# Substitutions in a nanobody designed against Hfq

Our target is the RNA-binding protein Hfq: MKATYNIQDYFLNQLRKDSVPTTVFLISGYQLRGLIKSFDNFTVILESEGKQQLIYKHAISTFAPARNVTLYEQETETEEVTR

We start from this nanobody: EVQLQASGGGLVQAGGSLRLSCAASGRTSSIYQVAWFRQAPGKEREFVTAIRWSDGSTSYTDSVKGRFTISRDNAKNTVYLEMNSLKPEDTAVYYCATLPAGPSTPSPFRRLYDYWGQGTQVTVSS

Predicted starting complex, target first:
Amino acid sequence: MKATYNIQDYFLNQLRKDSVPTTVFLISGYQLRGLIKSFDNFTVILESEGKQQLIYKHAISTFAPARNVTLYEQETETEEVTR
Amino acid sequence: EVQLQASGGGLVQAGGSLRLSCAASGRTSSIYQVAWFRQAPGKEREFVTAIRWSDGSTSYTDSVKGRFTISRDNAKNTVYLEMNSLKPEDTAVYYCATLPAGPSTPSPFRRLYDYWGQGTQVTVSS
Repeated sequence: MKATYNIQDYFLNQLRKDSVPTTVFLISGYQLRGLIKSFDNFTVILESEGKQQLIYKHAISTFAPARNVTLYEQETETEEVTR
Repeated sequence: EVQLQASGGGLVQAGGSLRLSCAASGRTSSIYQVAWFRQAPGKEREFVTAIRWSDGSTSYTDSVKGRFTISRDNAKNTVYLEMNSLKPEDTAVYYCATLPAGPSTPSPFRRLYDYWGQGTQVTVSS
């Protein structure tokens, strides 16, 4: 199968799944820090200290995760497969 | 929490057809994508097909294109997999899984799915 995916969705889903602490920079210059809990095509749910905020993607300039995420992964076995 | 119930497996002759169902219950408002994966004996669980809940867009692994069709019934919170022209190579336990974020295309990456149903066995005799 060809790996047909959106790089933004892949990036955000990794942040969500792995609970990567992330700083969200708004186009206004304001910064929000937390965990990405969900998203769709237009919005992101960010949780900080147990409180959730819905952020419209058009207001976001940058996602800055606290640690690097895998940008590309070929559609193969898991990275820990031992042969 | 989402609970998934896969059903409809069985024994069928090569060239035959089966229809699998994946019924979702619980917090179904958090379902964005549903996928079918399968695991043959001695192999890793592999992606088969996925459907995005919102608009019904689909993605298929190459080996099933033209033979398998995924569909949804939003009123019943159920996803179906119509399997036609079955081959012995399709023999596997079939699992459904859900992804609680709505990406723009269905995701084939199994580690990104949060909730998994119990599998249903499909056996295709030669």

Every structure and effect on binding here is a model's prediction, plausible perhaps, but unmeasured.

## R52Q, W53L and S104W

Numbering sequentially along each chain, we begin in the binder's CDR2, where R52 grazes target N41 and W53 has no steady partner, and in CDR3, where S104 hydrogen-bonds to target N6 and D9. Together, these substitutions are expected to hurt. The model cannot place the candidate reliably, perhaps because tryptophan disrupts serine's bonds. The start remains our parent sequence.

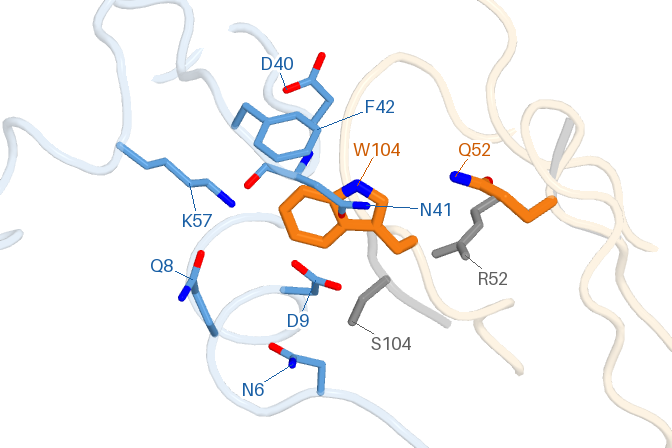
S104W and R52Q are laid onto the parent's pose near target N6, D9 and N41, with old side chains gray, new ones orange and target residues blue. Only one of the repeated predictions is pictured each time, with dashes for its possible hydrogen bonds; the description keeps to bonds found in a majority of the models.

## Y32R, G102T and R110P

Binder Y32, in CDR1, brushes target S38. In CDR3, G102 bonds backbone to backbone with target F39, while R110 makes no lasting contact. Computed binding goes up sharply, giving us a new parent sequence.

T102 keeps the backbone bond and rests against target D40; neither R32 nor P110 steadily touches Hfq. Binder F109 gains target E73, while Y113 and D114 lose their links to target K17. Proline may stiffen the loop, but this candidate cannot separate the three effects.

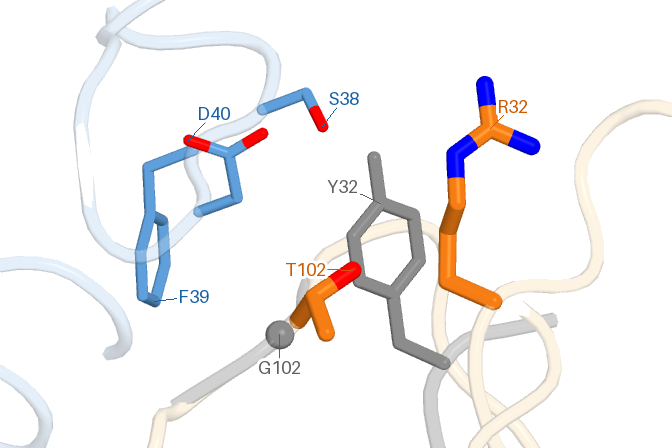
G102T and Y32R appear with target S38, F39 and D40.

## L99Y and P103G

In CDR3, L99 leans on target R16, and P103 on target D9 and F39. This pair is predicted to be beneficial, and we carry both forward.

The larger Y99 reaches target N13 as well as R16. G103 only skims the surface, but the backbone of binder S104 gains a hydrogen bond to target N41. Tyrosine's reach, glycine's flexibility or both could be responsible.

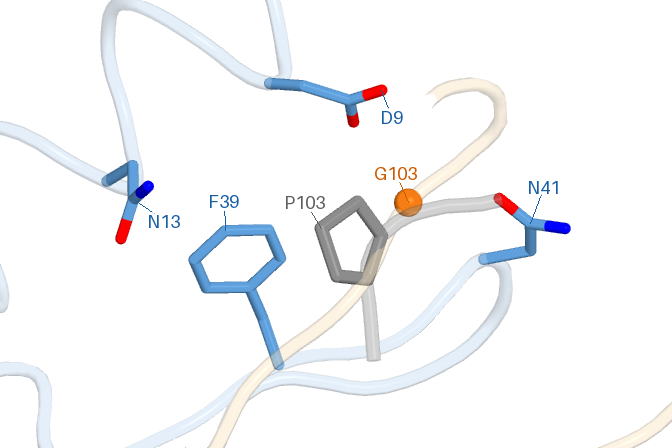
P103G is shown beside target D9, F39 and N41.

## S104P and R111G

Binder S104 bonds to target N6, D9 and N41; further along CDR3, R111 hydrogen-bonds to target Q14 and forms a salt bridge with D18. The candidate is far less likely to bind, by the model. No reliable pose emerges, plausibly because both polar side chains are gone, and we keep the parent.

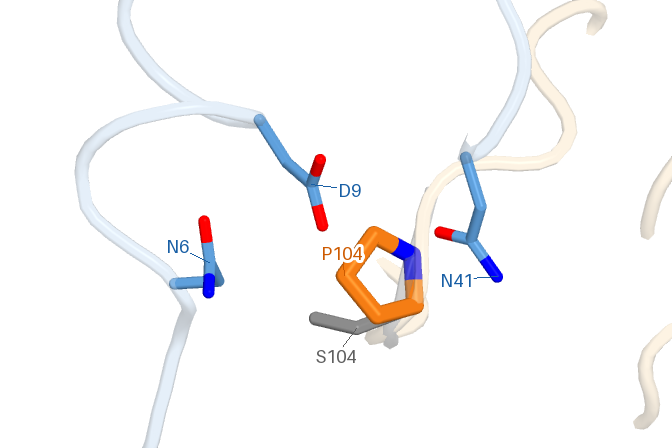
S104P is laid onto the parent's pose near target N6, D9 and N41.

## R52L and D114W

Binder R52 lightly touches target N41, and D114, late in CDR3, pairs with the positive charge of target R16. Computed binding goes down steeply, so neither substitution stays. The placement is uncertain, though losing that salt bridge is a reasonable suspect.

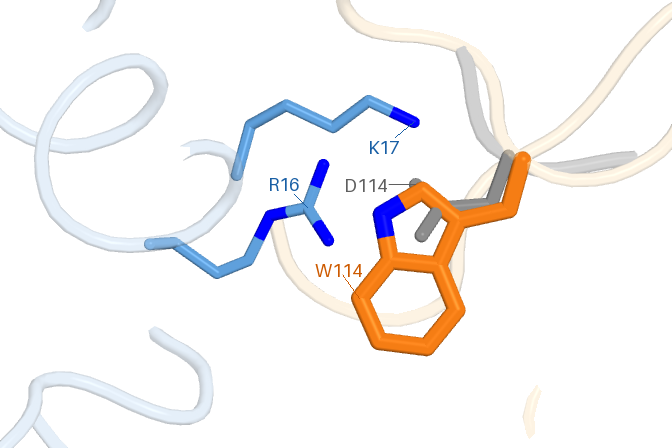
D114W is overlaid on the parent's pose beside target R16 and K17.

## G103M, T105V and Y113W

Binder G103 and T105 skim the surface around target D9, while Y113's backbone bonds to target K17. This candidate badly underperforms in silico and is dropped. Without a dependable pose, we can only suspect that the added bulk disturbs CDR3.

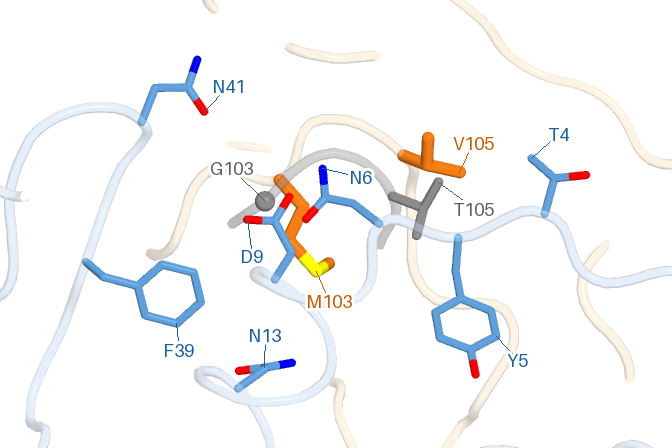
T105V and G103M appear among target Y5, N6, D9, F39 and N41.

## A101L and F109H

Binder A101 nestles against target S38 and F39, and F109 against target Y5 and Y10. The pair is predicted to be strongly deleterious, so the parent stands. The model finds no convincing arrangement: leucine may be too large, or the more polar histidine may suit the two tyrosines poorly.

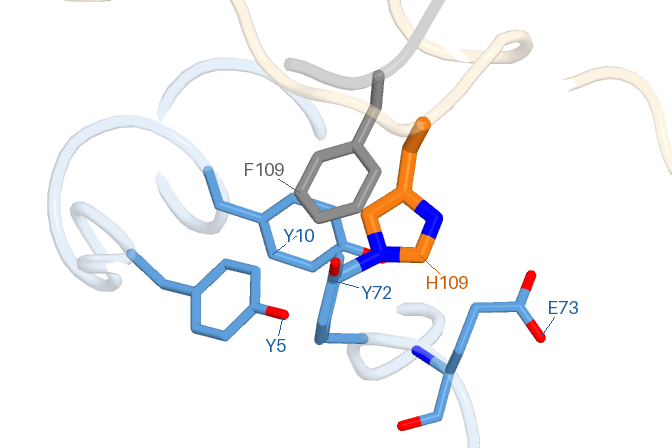
F109H is shown with target Y5 and Y10.

## R52S and A101D

Again we change binder R52, near target N41, and A101, against target S38 and F39. This candidate is less likely to bind, by the model, and we set it aside.

S52 has no steady contact. The backbone bond to target S38 passes from binder P100 to D101, and that to target F39 from T102 to G103. The loop seems to slip by one residue, perhaps to avoid burying aspartate's charge.

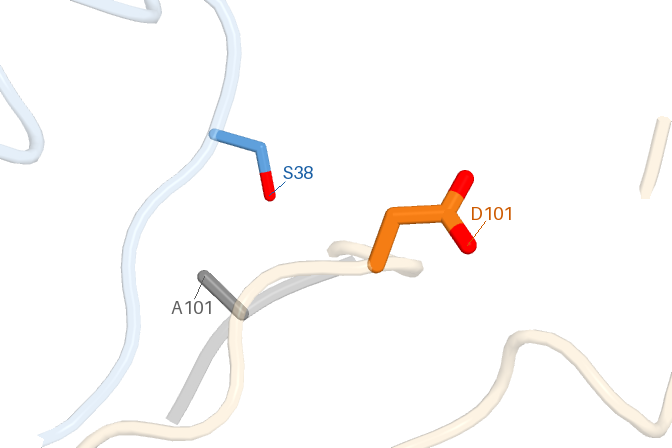
A101D appears by target S38, with the old binder laid onto the new pose.

## S104P and P108R

Binder S104 bonds to target N6, D9 and N41, while P108 lies against target A3 and Y5. These substitutions are expected to hurt greatly, and neither is kept.

P104 merely rests on target N6, and R108 just grazes target T4. Proline has neither a hydroxyl nor a backbone NH, which probably explains much of the lost hydrogen bonding.

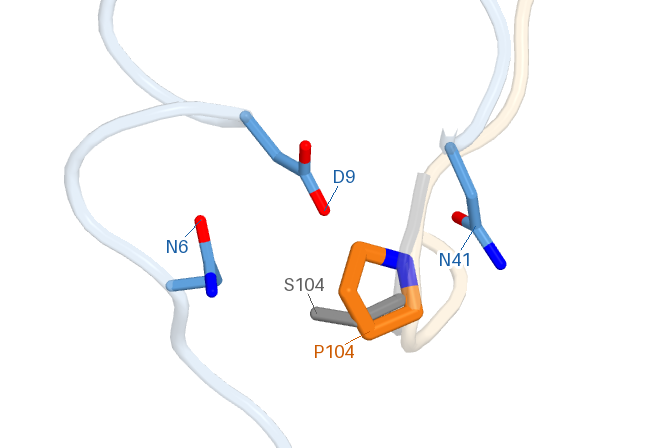
S104P is shown with target N6, D9 and N41.

## P100D and A101V

Binder P100 presses on target R16 and bonds through its backbone to S38; binder A101 meets target S38 and F39. Computed binding falls far below that of the parent, which we retain.

D100 loses steady contact, V101 moves against target R16, and binder T105 bonds to target D9 in place of S104. The loop apparently shifts, and an acid near target R16 yields no new salt bridge.

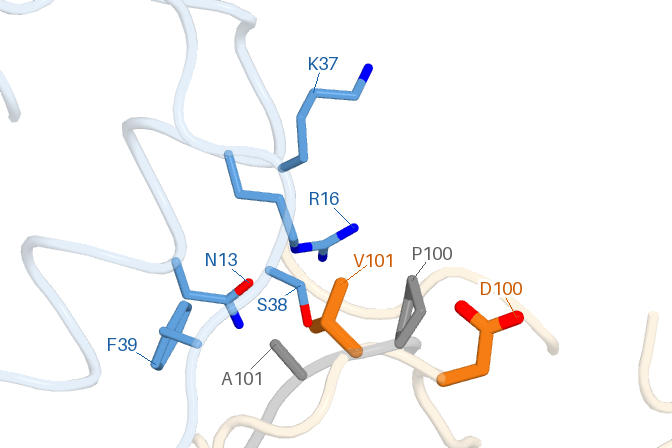
A101V and P100D appear near target R16, S38 and F39.

## S104I, F109V and L112F

Besides binder S104, with its hydrogen bonds, and F109, on the target tyrosines, we change L112, which fits against Y10, N13, Q14 and K17 of the target helix. The trio is predicted to be severely deleterious and is discarded. No pose is trustworthy, and with three contact points altered, we cannot single one out.

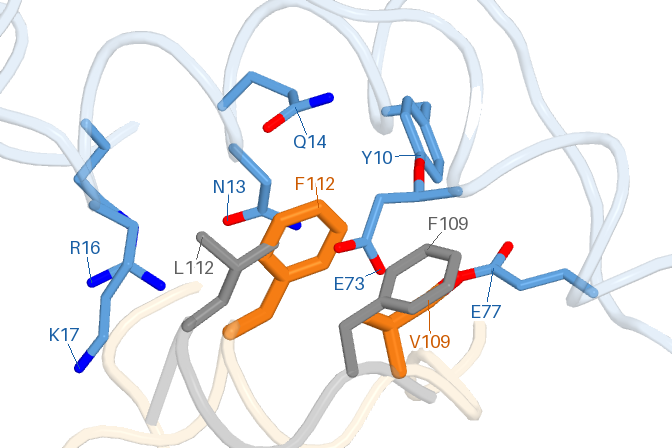
L112F and F109V are shown with target Y10, N13, Q14 and K17.

## Y99N and L112V

Binder Y99 covers target N13 and R16, and L112 lies along the same helix. The candidate underperforms in silico by a wide margin, leaving the parent unchanged.

N99 hydrogen-bonds to target R16. V112 keeps its backbone bond to that arginine but packs against target N13 alone. The smaller side chains probably cover too little of the helix.

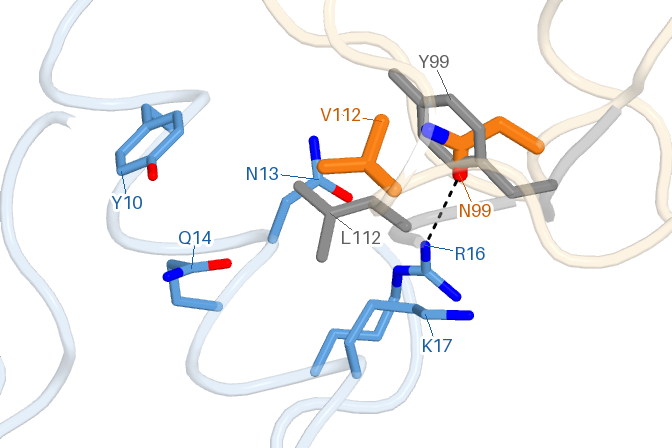
L112V and Y99N appear beside target Y10, N13, Q14, R16 and K17.

## Y99L and F109H

Binder Y99, on target N13 and R16, returns to leucine, while F109, on target Y5 and Y10, becomes histidine. The model rates this candidate much less likely to bind, so we drop it. Its pose is unresolved. Since earlier designs dock with L99, suspicion falls mainly on histidine.

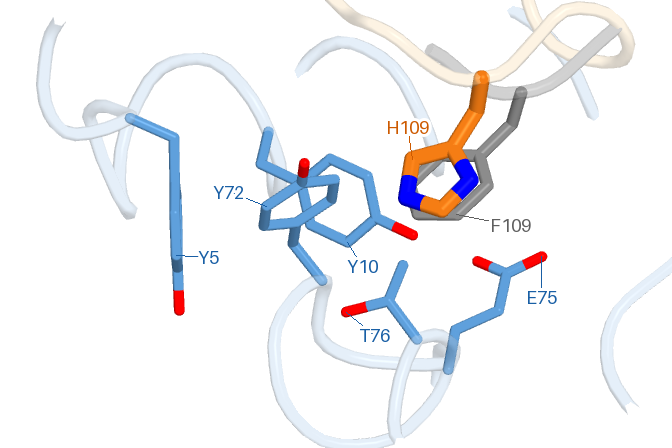
F109H appears near target Y5, Y10 and Y72.

## G103F and S104T

Binder G103 brushes target D9, F39 and N41, right beside the hydrogen bonds of S104. Computed binding drops sharply, and the parent stays. No clear pose forms; an aromatic ring or threonine's extra methyl could crowd this turn.

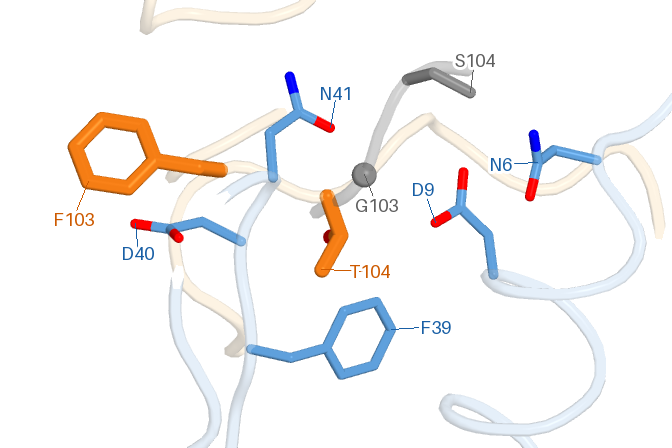
S104T and G103F are laid onto the parent's pose by target N6, D9, F39 and N41.

## S104T and Y113V

Threonine again replaces binder S104, the partner of target N6, D9 and N41, while valine replaces Y113, whose backbone bonds to target K17. The pair is expected to hurt badly and is not kept. With no settled pose the cause is unclear, but a hydroxyl at 104 may not be enough.

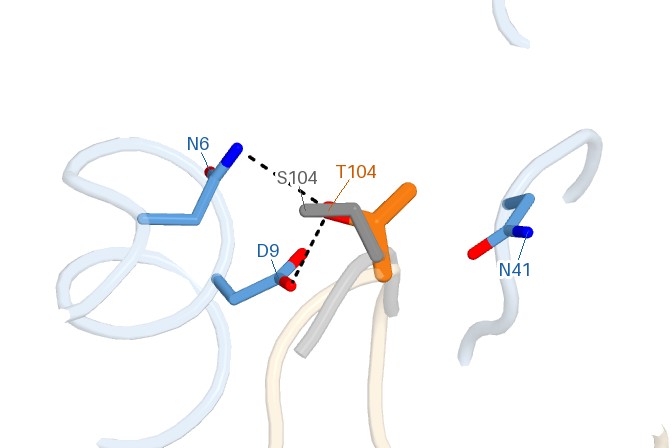
S104T is shown beside target N6, D9 and N41.

## Y99D and A101L

Binder Y99 rests on target N13 and R16, and A101 on target S38 and F39. This combination is predicted to be highly deleterious, so we keep the parent. The model cannot position it confidently; lost ring packing and crowding at 101 are both plausible causes.

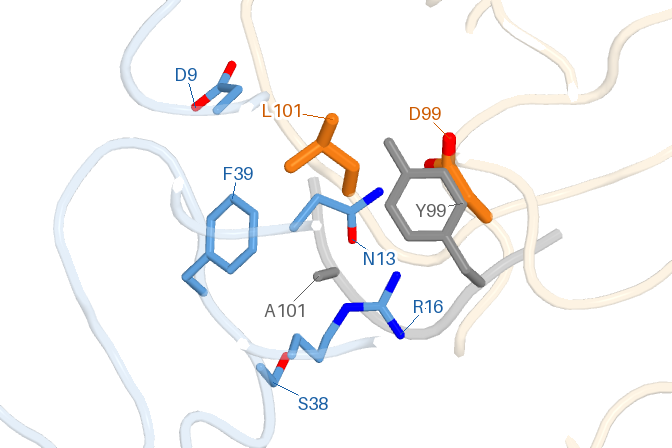
A101L and Y99D appear with target N13, R16, S38 and F39.

## R32Y and T102G

Both positions return to their starting residues. Binder R32 has no stable partner, while T102 bonds to the backbone of target F39 and touches D40. The candidate outperforms the parent sequence in silico and replaces it.

Y32 brushes target S38 and F39, and G102 keeps the backbone bond, which needs no side chain. These contacts hardly explain the gain. The result does suggest that R110P drives the earlier improvement, although it is never tested alone.

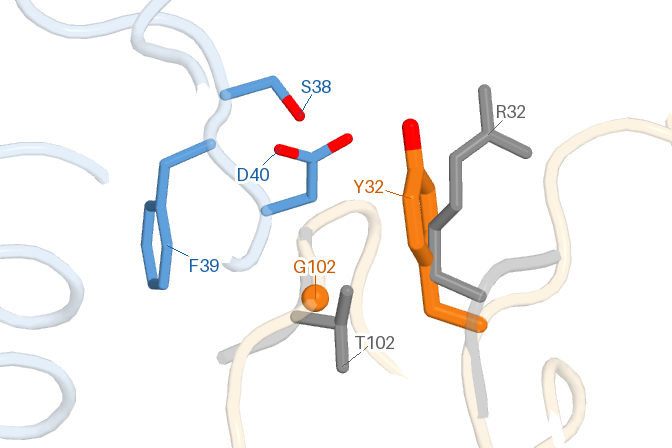
T102G and R32Y are shown with target S38, F39 and D40.

## The resulting design

Our best design carries L99Y, P103G and R110P, and by the model is far more likely to bind than the start.

Its sequence is: EVQLQASGGGLVQAGGSLRLSCAASGRTSSIYQVAWFRQAPGKEREFVTAIRWSDGSTSYTDSVKGRFTISRDNAKNTVYLEMNSLKPEDTAVYYCATYPAGGSTPSPFPRLYDYWGQGTQVTVSS

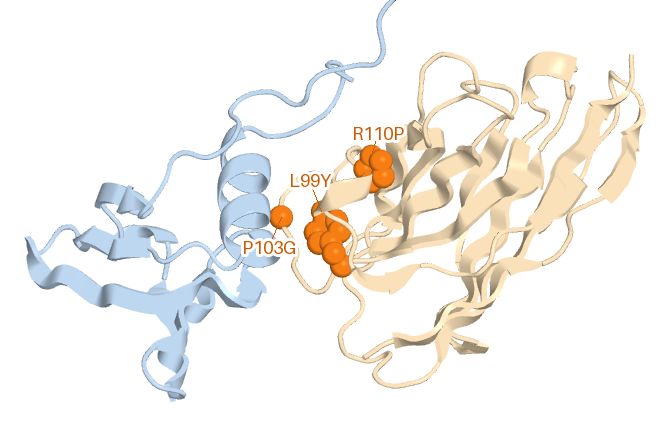
The whole complex shows Hfq in pale blue and the binder in pale orange, with side chains that differ from the start as orange spheres.

## What Hfq wants from a binder

The predictions favor an interface carried by CDR3. Against the target helix, they prefer tyrosine at binder 99, leucine at 112 and aspartate at 114, which pairs with target R16 and K17. Binder P108 and F109 supply nonpolar rings for the patch around target Y5 and Y10, while R111 makes polar links to target Y10, Q14 and E73.

Along target S38 and F39, they favor the compact binder stretch P100, A101 and G102, held largely by backbone hydrogen bonds. Glycine follows at 103, then serine at 104 for target N6, D9 and N41. Proline at binder 110 probably helps through loop shape.

They disfavor candidates that replace S104, add bulk at 101 or 103, put acids at 99 through 101, or shrink F109 or L112. Because these substitutions always come with others, each individual warning remains an inference.